# Shaping an antibody against an ArsR-type domain

Our target is a bacterial helix-turn-helix protein of the ArsR type, a family known for regulating transcription. The site spans several helices, a neighboring stretch of strands and the loops between them.

Target sequence: MPLRQRVVEDVARLFGVLAHPTRLRILTLLHAGEQDVSSLRDALGVPAANVSQHLALLRSRHVVTMRRQGTRIFYALRDPRVADVINRSLDILDDDVSQGRALHKAIELLRLRT

Starting antibody Fv: VH: QVQLQESGPGLVKPSETLSLTCTVSGGSVSNLLYYWGWIRQPPGKGLEWIGSINYLGFTFYNPSLKSRVTISVDTSKNQFSLKMNSMTAADTAVYYCARLSNYFRLSSPFSSSLSLDYWGQGTLVTVSS VL: QSALTQPPSVSGAPGQRVAISCTGSSANIGAGIYVHWYQQLPRTAPKLLIYGNSNRPSGVPDRFSGSQSGTSASLVITGLQPEDEADYFCQSRVRGVVRLVFGTGTKVTVL

Backbone model:
């Protein structure tokens, strides 16, 4: 497989890992730094099994890394720049909302010409 | 440049609720790379972290204050707020809002810490009858 | 772990070197937990002075330097100036949770 083709497929797999609301919330939360599993569950407010399944997927895809210290299990972003990718997506969505508001306002002004 | 400004009452009666707002300008609270925090400093004393929030509403509180503190964010006004119930004379302090930024190294994914890179000017809150 | 320990005060003459210690534990300094430092001039808000143990934000003179070893950190001011008279606070986090911890603070007096 050509190196260029493999790189594009790897980027696509990364976006597939990001394509879930719970995983996005986990990644955003871990941008504050490493956290043990109980701190993550408390902050997310969702069932423990659901969190564990998403963490296992994120770890298997090398987006997060896990370490054990005694009885505590810690998670961290393998590369904190994944939060930049999510943040840039919010910039795109914010621009779309702003454009939608502008169009909506223009429609309302046309209706008020009566 | 990012600027933060606290607003709210300077005087609160004992047992009542403090309500403060931090207005952000020159930047946006709608940014996943930052947390937005509240810190207080009793007169002549040190700094105490109260809690922090990100724009998605994830909150972290100082365990000693958690039972009476709520932090919220209003993205439409570019603001975040502090409510602290059951105020006493011991809560008299200068209250600061601040932006928290993560410092990390790529070679060590477990190596990171939040710093407070921009601070508001602070507002004195006195608890007195 | 409500606070990191700092000396209450240090002093020096203009041009001299002063050092401020920040003492913690394995739960809040070292092994991937970074120390940040703040300068608080009289009657002003704190200002970030050093981040990530040793990095200076833009505008902070190079006479300010930081280091970390073991469970302690140090802020050093060389070529002490009258405008350096201020309170200095270290800050870190608790391992494994999002919880900030400040040092007890050190007043630097310029003689």

Numbering runs sequentially along each chain. Antibody residues carry a VH or VL label, and unlabeled residues are the target's. Every structure and binding outcome here is computed, not measured. We compare each variant with the reference, the best design so far.

## VH N31Y

We begin in CDR-H1, where VH Asn31 hydrogen-bonds to Asn87. In simulations of the complex, the tyrosine variant is predicted to bind less favorably than the reference. The ring only grazes Asn87 and Asp91, and VH Phe110 loses part of its strand contact. The short amide probably suits Asn87 better.

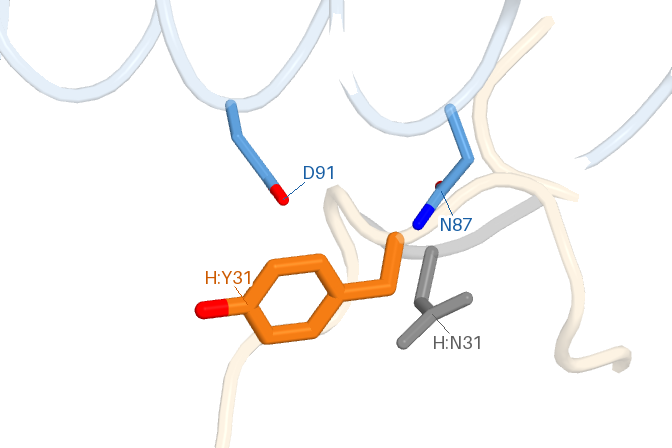
VH N31Y near Asn87 and Asp91, with the old side chain gray, the new one orange and target residues blue. In every panel, a dashed line is a polar contact in that particular model; the text follows the consensus of the predictions, so the two can differ.

## VH F60Y

In CDR-H2, VH Phe60 rests against Leu29. With a hydroxyl added, predicted affinity decreases. Yet the tyrosine keeps that contact, reaches Ala32 and hydrogen-bonds to the Leu29 backbone, so the contacts don't explain the loss.

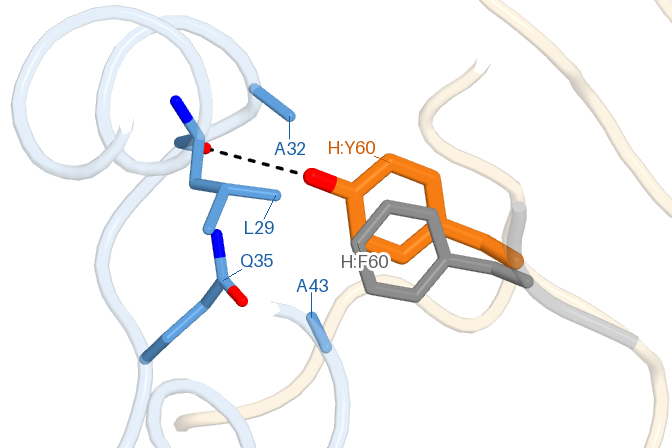
VH F60Y with Leu29, Ala32, Gln35 and Ala43.

## VL R95E

Over in CDR-L3, VL Arg95 hydrogen-bonds through its backbone to Arg72 and sits near the like charge of Arg67. The glutamate variant shows far better predicted binding and becomes the reference. VL Glu95 forms salt bridges with both arginines and touches Phe74, though it lies near Glu34. Relief of the repulsion with Arg67 is a likely contributor.

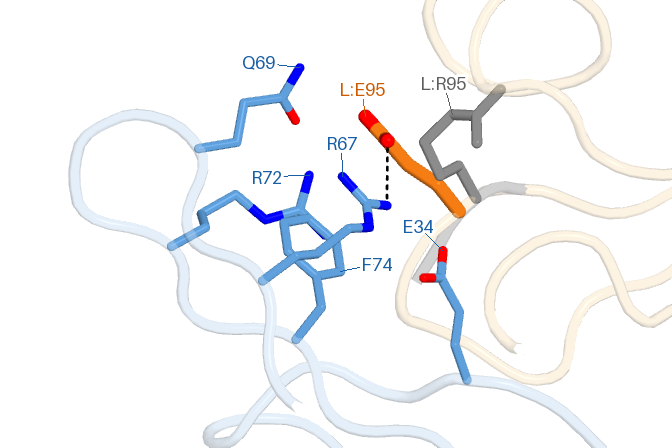
VL R95E among Glu34, Arg67, Gln69, Arg72 and Phe74.

## VH Y55R and VL R93K

VH Tyr55 leans on Leu90, while VL Arg93 now forms a salt bridge with Glu34. Our model suggests that these substitutions enhance recognition, and we carry both forward.

VH Arg55 keeps Leu90 and adds a salt bridge to Asp94. VL Lys93 retains the Glu34 bridge, hydrogen-bonds to that residue's backbone and touches Gly33, while VL Glu95 gives up its bridge to Arg72. Better charge pairing may be responsible, but we can't credit either substitution alone.

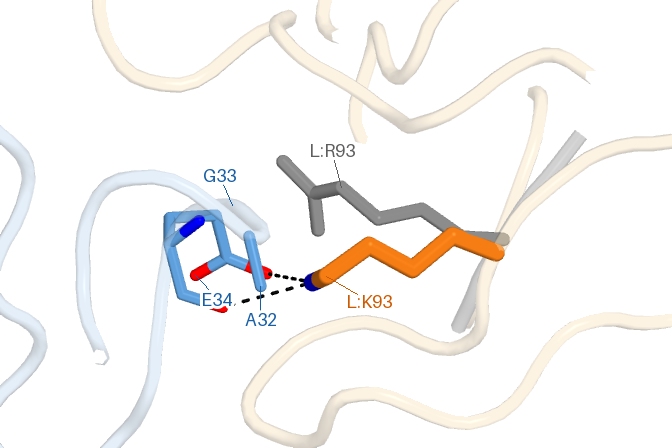
VL R93K beside Ala32, Gly33 and Glu34.

## VH L33Y and VH Y35W

VH Leu33 lies against Ala83, Asp84 and Asn87, its backbone bonded to His31. VH Tyr35 touches Ala32 and hydrogen-bonds to the Thr28 backbone. In simulations, this variant is predicted to bind about as favorably as the reference, which stays.

VH Tyr33 contacts only Asp84, now with a hydrogen bond, and VH Trp35 keeps Ala32 but loses the Thr28 bond. Gains and losses may cancel.

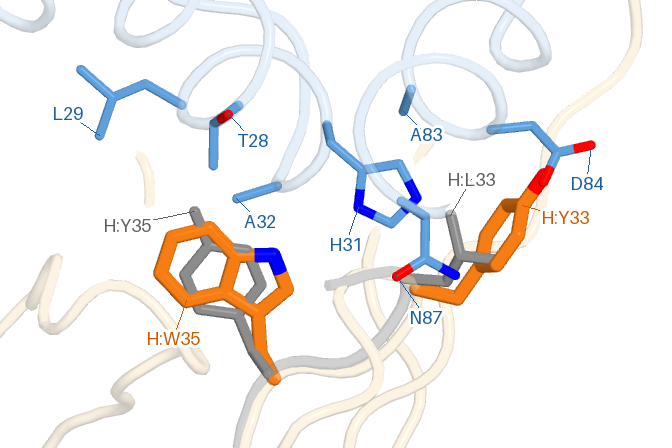
VH L33Y and Y35W with Thr28, Leu29, His31, Ala32, Ala83, Asp84 and Asn87.

## VH S30L and VH L114I

VH Ser30 just brushes Asn87 and Asp94, and VH Leu114 touches Ala32. After both substitutions, predicted affinity roughly holds, and we keep the reference. VH Leu30 remains peripheral and VH Ile114 still meets Ala32, so neither seems to offer anything new.

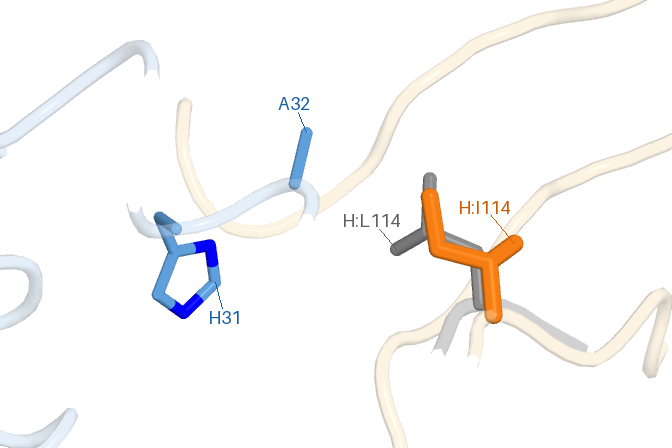
VH L114I near His31 and Ala32.

## VH Y35W and VH F58L

VH Tyr35 still contacts Thr28 and Ala32, and VH Phe58 covers Arg25, Thr28 and Leu29. This variant shows better predicted binding and becomes the reference.

The tryptophan now spans Leu29 and Ala32, while the leucine keeps Arg25 and Leu29. Perhaps shrinking one side chain lets the other settle against the helix, though neither substitution is tested alone.

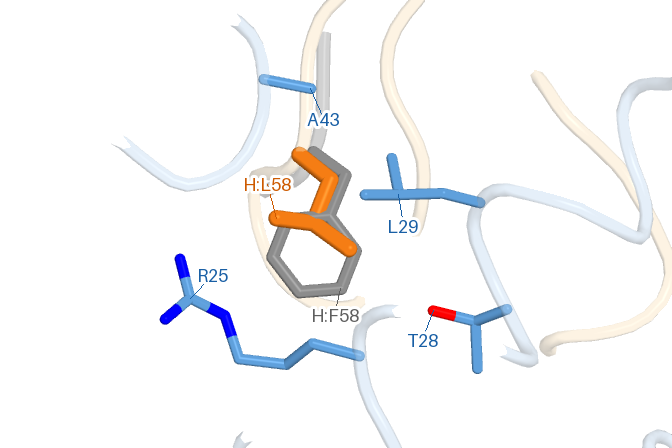
VH F58L with Arg25, Thr28, Leu29 and Ala43.

## VH L32N

VH Leu32 nestles among Thr28, Ile86, Asn87 and Leu90, its backbone hydrogen-bonded to Asn87. Our model suggests that asparagine hardly affects recognition, so leucine stays. The backbone bond and Leu90 contact survive, while Thr28 and Ile86 are released. VH Trp35 and VH Leu58 pick up Thr28, which may compensate.

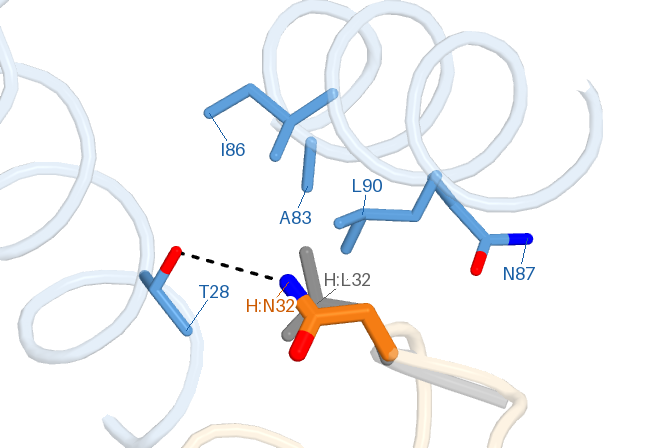
VH L32N among Thr28, Ala83, Ile86, Asn87 and Leu90.

## VH L33H and VH F104L

VH Leu33 contacts His31, Ala83, Asp84 and Asn87, and VH Phe104, in CDR-H3, lies on Leu77 and Pro80. In the modelled complex, this variant is expected to bind far less favorably than the reference.

VH His33 is left with a hydrogen bond to Asp84, and VH Leu104 trades Leu77 for His31. VL Lys93 also lets go of Gly33 and Glu34. The cost could come from either substitution, locally or through that distant change.

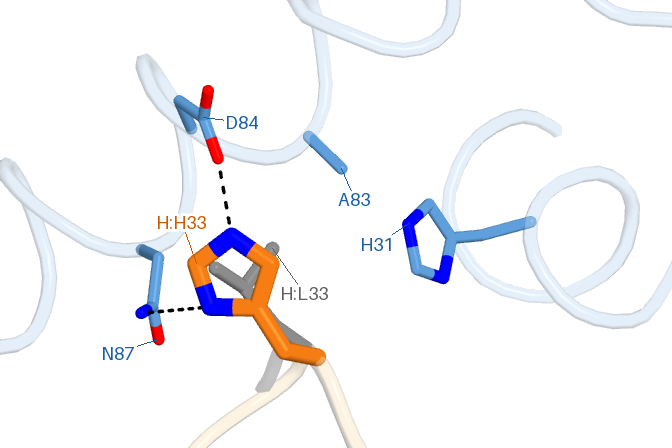
VH L33H with His31, Ala83, Asp84 and Asn87.

## VH L32F and VH N54E

VH Leu32 sits among Thr28, Ile86, Asn87 and Leu90, while VH Asn54 skims Thr28. With these substitutions, predicted affinity falls sharply.

The phenylalanine keeps the leucine's contacts and adds Ala83, and the glutamate presses against Thr28. Crowding or an unpaired charge might be the trouble. We also lose the salt bridge from VL Lys93 to Glu34.

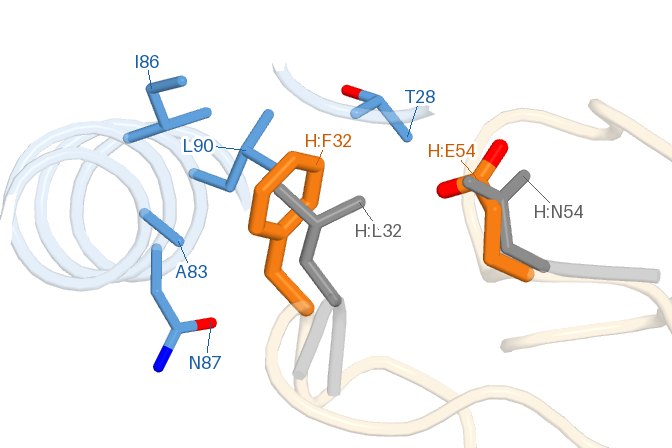
VH L32F and N54E with Thr28, Ala83, Ile86, Asn87 and Leu90.

## VH L32P and VH F110H

Here we change VH Leu32, on the helices at Thr28, Ile86, Asn87 and Leu90, together with VH Phe110, which contacts Glu34, Thr65 through Arg67, and Phe74 through Ala76. The variant shows far poorer predicted binding.

Proline retains only Asn87, and its neighbors suffer: VH Asn31 loses its hydrogen bond, and VH Leu33 leaves Ala83 and Asp84. Histidine bonds to Glu34 but loses Phe74. A distorted loop, a more polar ring on the strands, or both could account for this.

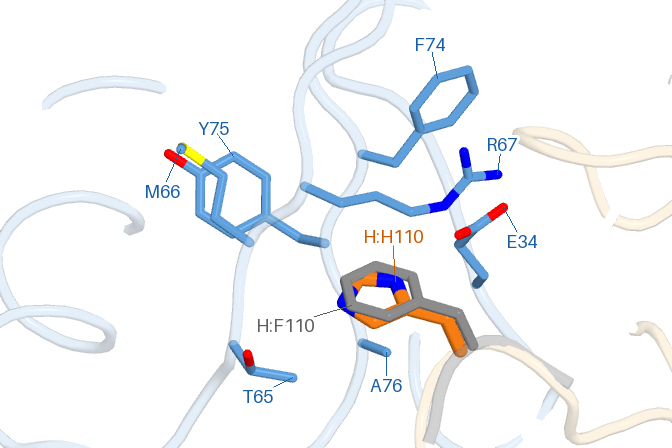
VH F110H with Glu34, Thr65, Met66, Arg67, Phe74, Tyr75 and Ala76.

## VH S112E

VH Ser112 makes only glancing contact with Gly33 and Glu34. Our model suggests that glutamate here hinders recognition. It settles against Gly33, while VL Lys93 loses both Gly33 and its bridge to Glu34. An extra acid beside Glu34 plausibly disturbs that pairing.

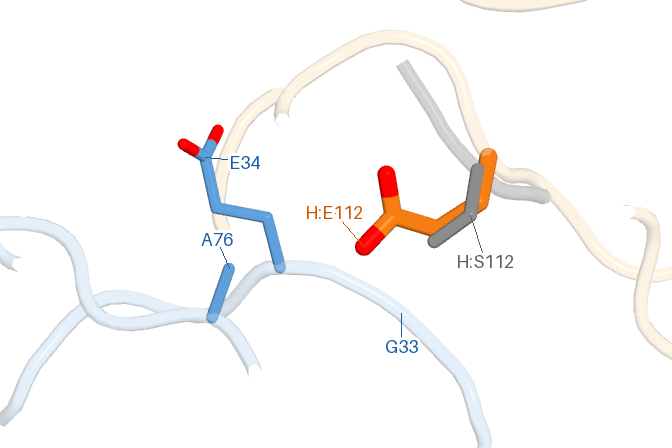
VH S112E near Gly33, Glu34 and Ala76.

## VH N54T

VH Asn54 lies at the fringe of Thr28. In simulations, the threonine variant is predicted to bind less favorably than the reference. It makes firmer contact with Thr28, yet the bridge from VL Lys93 to Glu34 disappears again. That loss may matter, but the local contacts don't explain it.

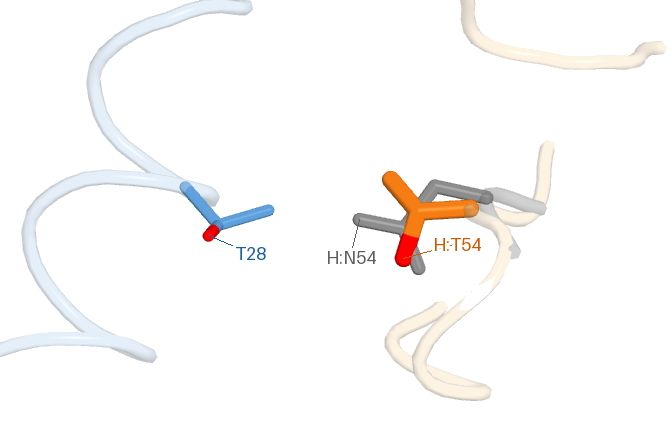
VH N54T beside Thr28.

## VL E95S

VL Glu95 pairs with Arg67 and touches Phe74. With serine, predicted affinity roughly holds, and glutamate stays. Serine hardly reaches the target, so the salt bridge appears dispensable. We can infer that R95E helped mainly by removing the arginine.

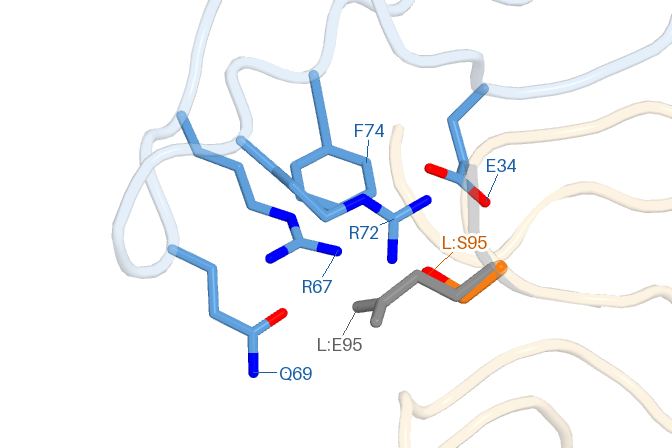
VL E95S among Glu34, Arg67, Gln69, Arg72 and Phe74.

## VH W35S and VL V98N

VH Trp35 covers Leu29 and Ala32, and VL Val98 meets Ala32 and Gln35. This variant shows far poorer predicted binding. Serine makes no lasting contact, and asparagine exchanges the valine's packing for a hydrogen bond to Gln35. Together they probably strip too much nonpolar cover from around Ala32.

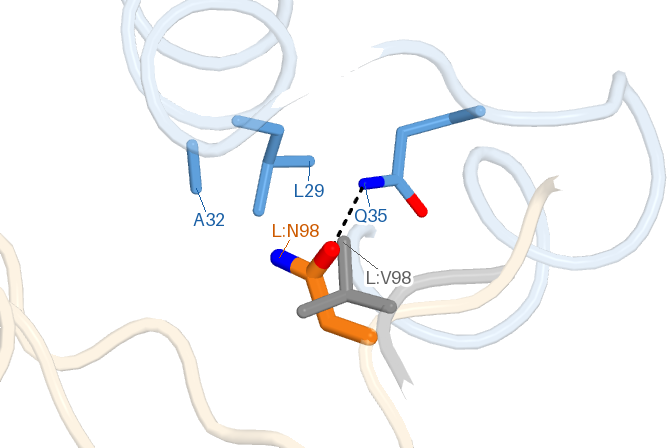
VL V98N with Leu29, Ala32 and Gln35.

## What the predictions favor

Our best design carries VH Y35W, Y55R and F58L with VL R93K and R95E. It is predicted to bind far better than the start, with a confidently modelled interface.

Its sequence: VH: QVQLQESGPGLVKPSETLSLTCTVSGGSVSNLLYWWGWIRQPPGKGLEWIGSINRLGLTFYNPSLKSRVTISVDTSKNQFSLKMNSMTAADTAVYYCARLSNYFRLSSPFSSSLSLDYWGQGTLVTVSS VL: QSALTQPPSVSGAPGQRVAISCTGSSANIGAGIYVHWYQQLPRTAPKLLIYGNSNRPSGVPDRFSGSQSGTSASLVITGLQPEDEADYFCQSKVEGVVRLVFGTGTKVTVL

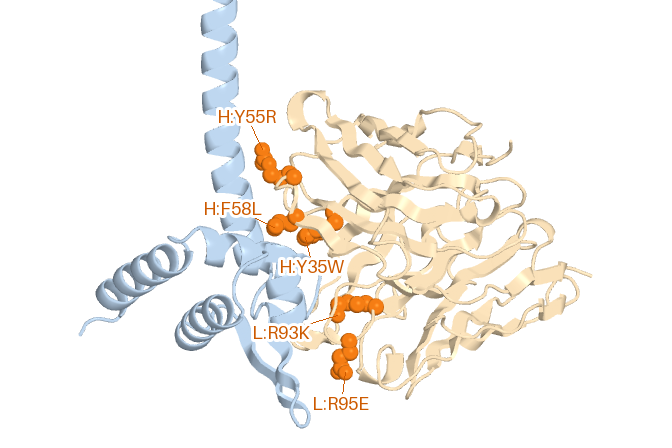
The whole final complex, with the target pale blue, the antibody pale orange and side chains that differ from the start as orange spheres.

The predictions favor nonpolar cover over Leu29 and Ala32, supplied by VH Trp35, VH Leu58, VH Phe60 and VL Val98. They favor keeping VH Phe110 on the strands, VH Phe104 on Leu77 and Pro80, and VH Leu33 by Ala83, though the evidence comes from paired substitutions. Asn87 is served by the amide of VH Asn31 and the backbone of VH position 32, where leucine or asparagine will do.

For charge, they favor VH Arg55 facing Asp94 and VL Lys93 facing Glu34, a bridge missing from several variants predicted to be weaker. At VL position 95, either glutamate or serine suits.

They disfavor a positive charge beside Arg67, an added acid beside Glu34, tyrosine at VH positions 31 and 60, and replacing VH Asn54. And we should be wary of trading broad packing for a lone hydrogen bond, which never improves predicted binding here.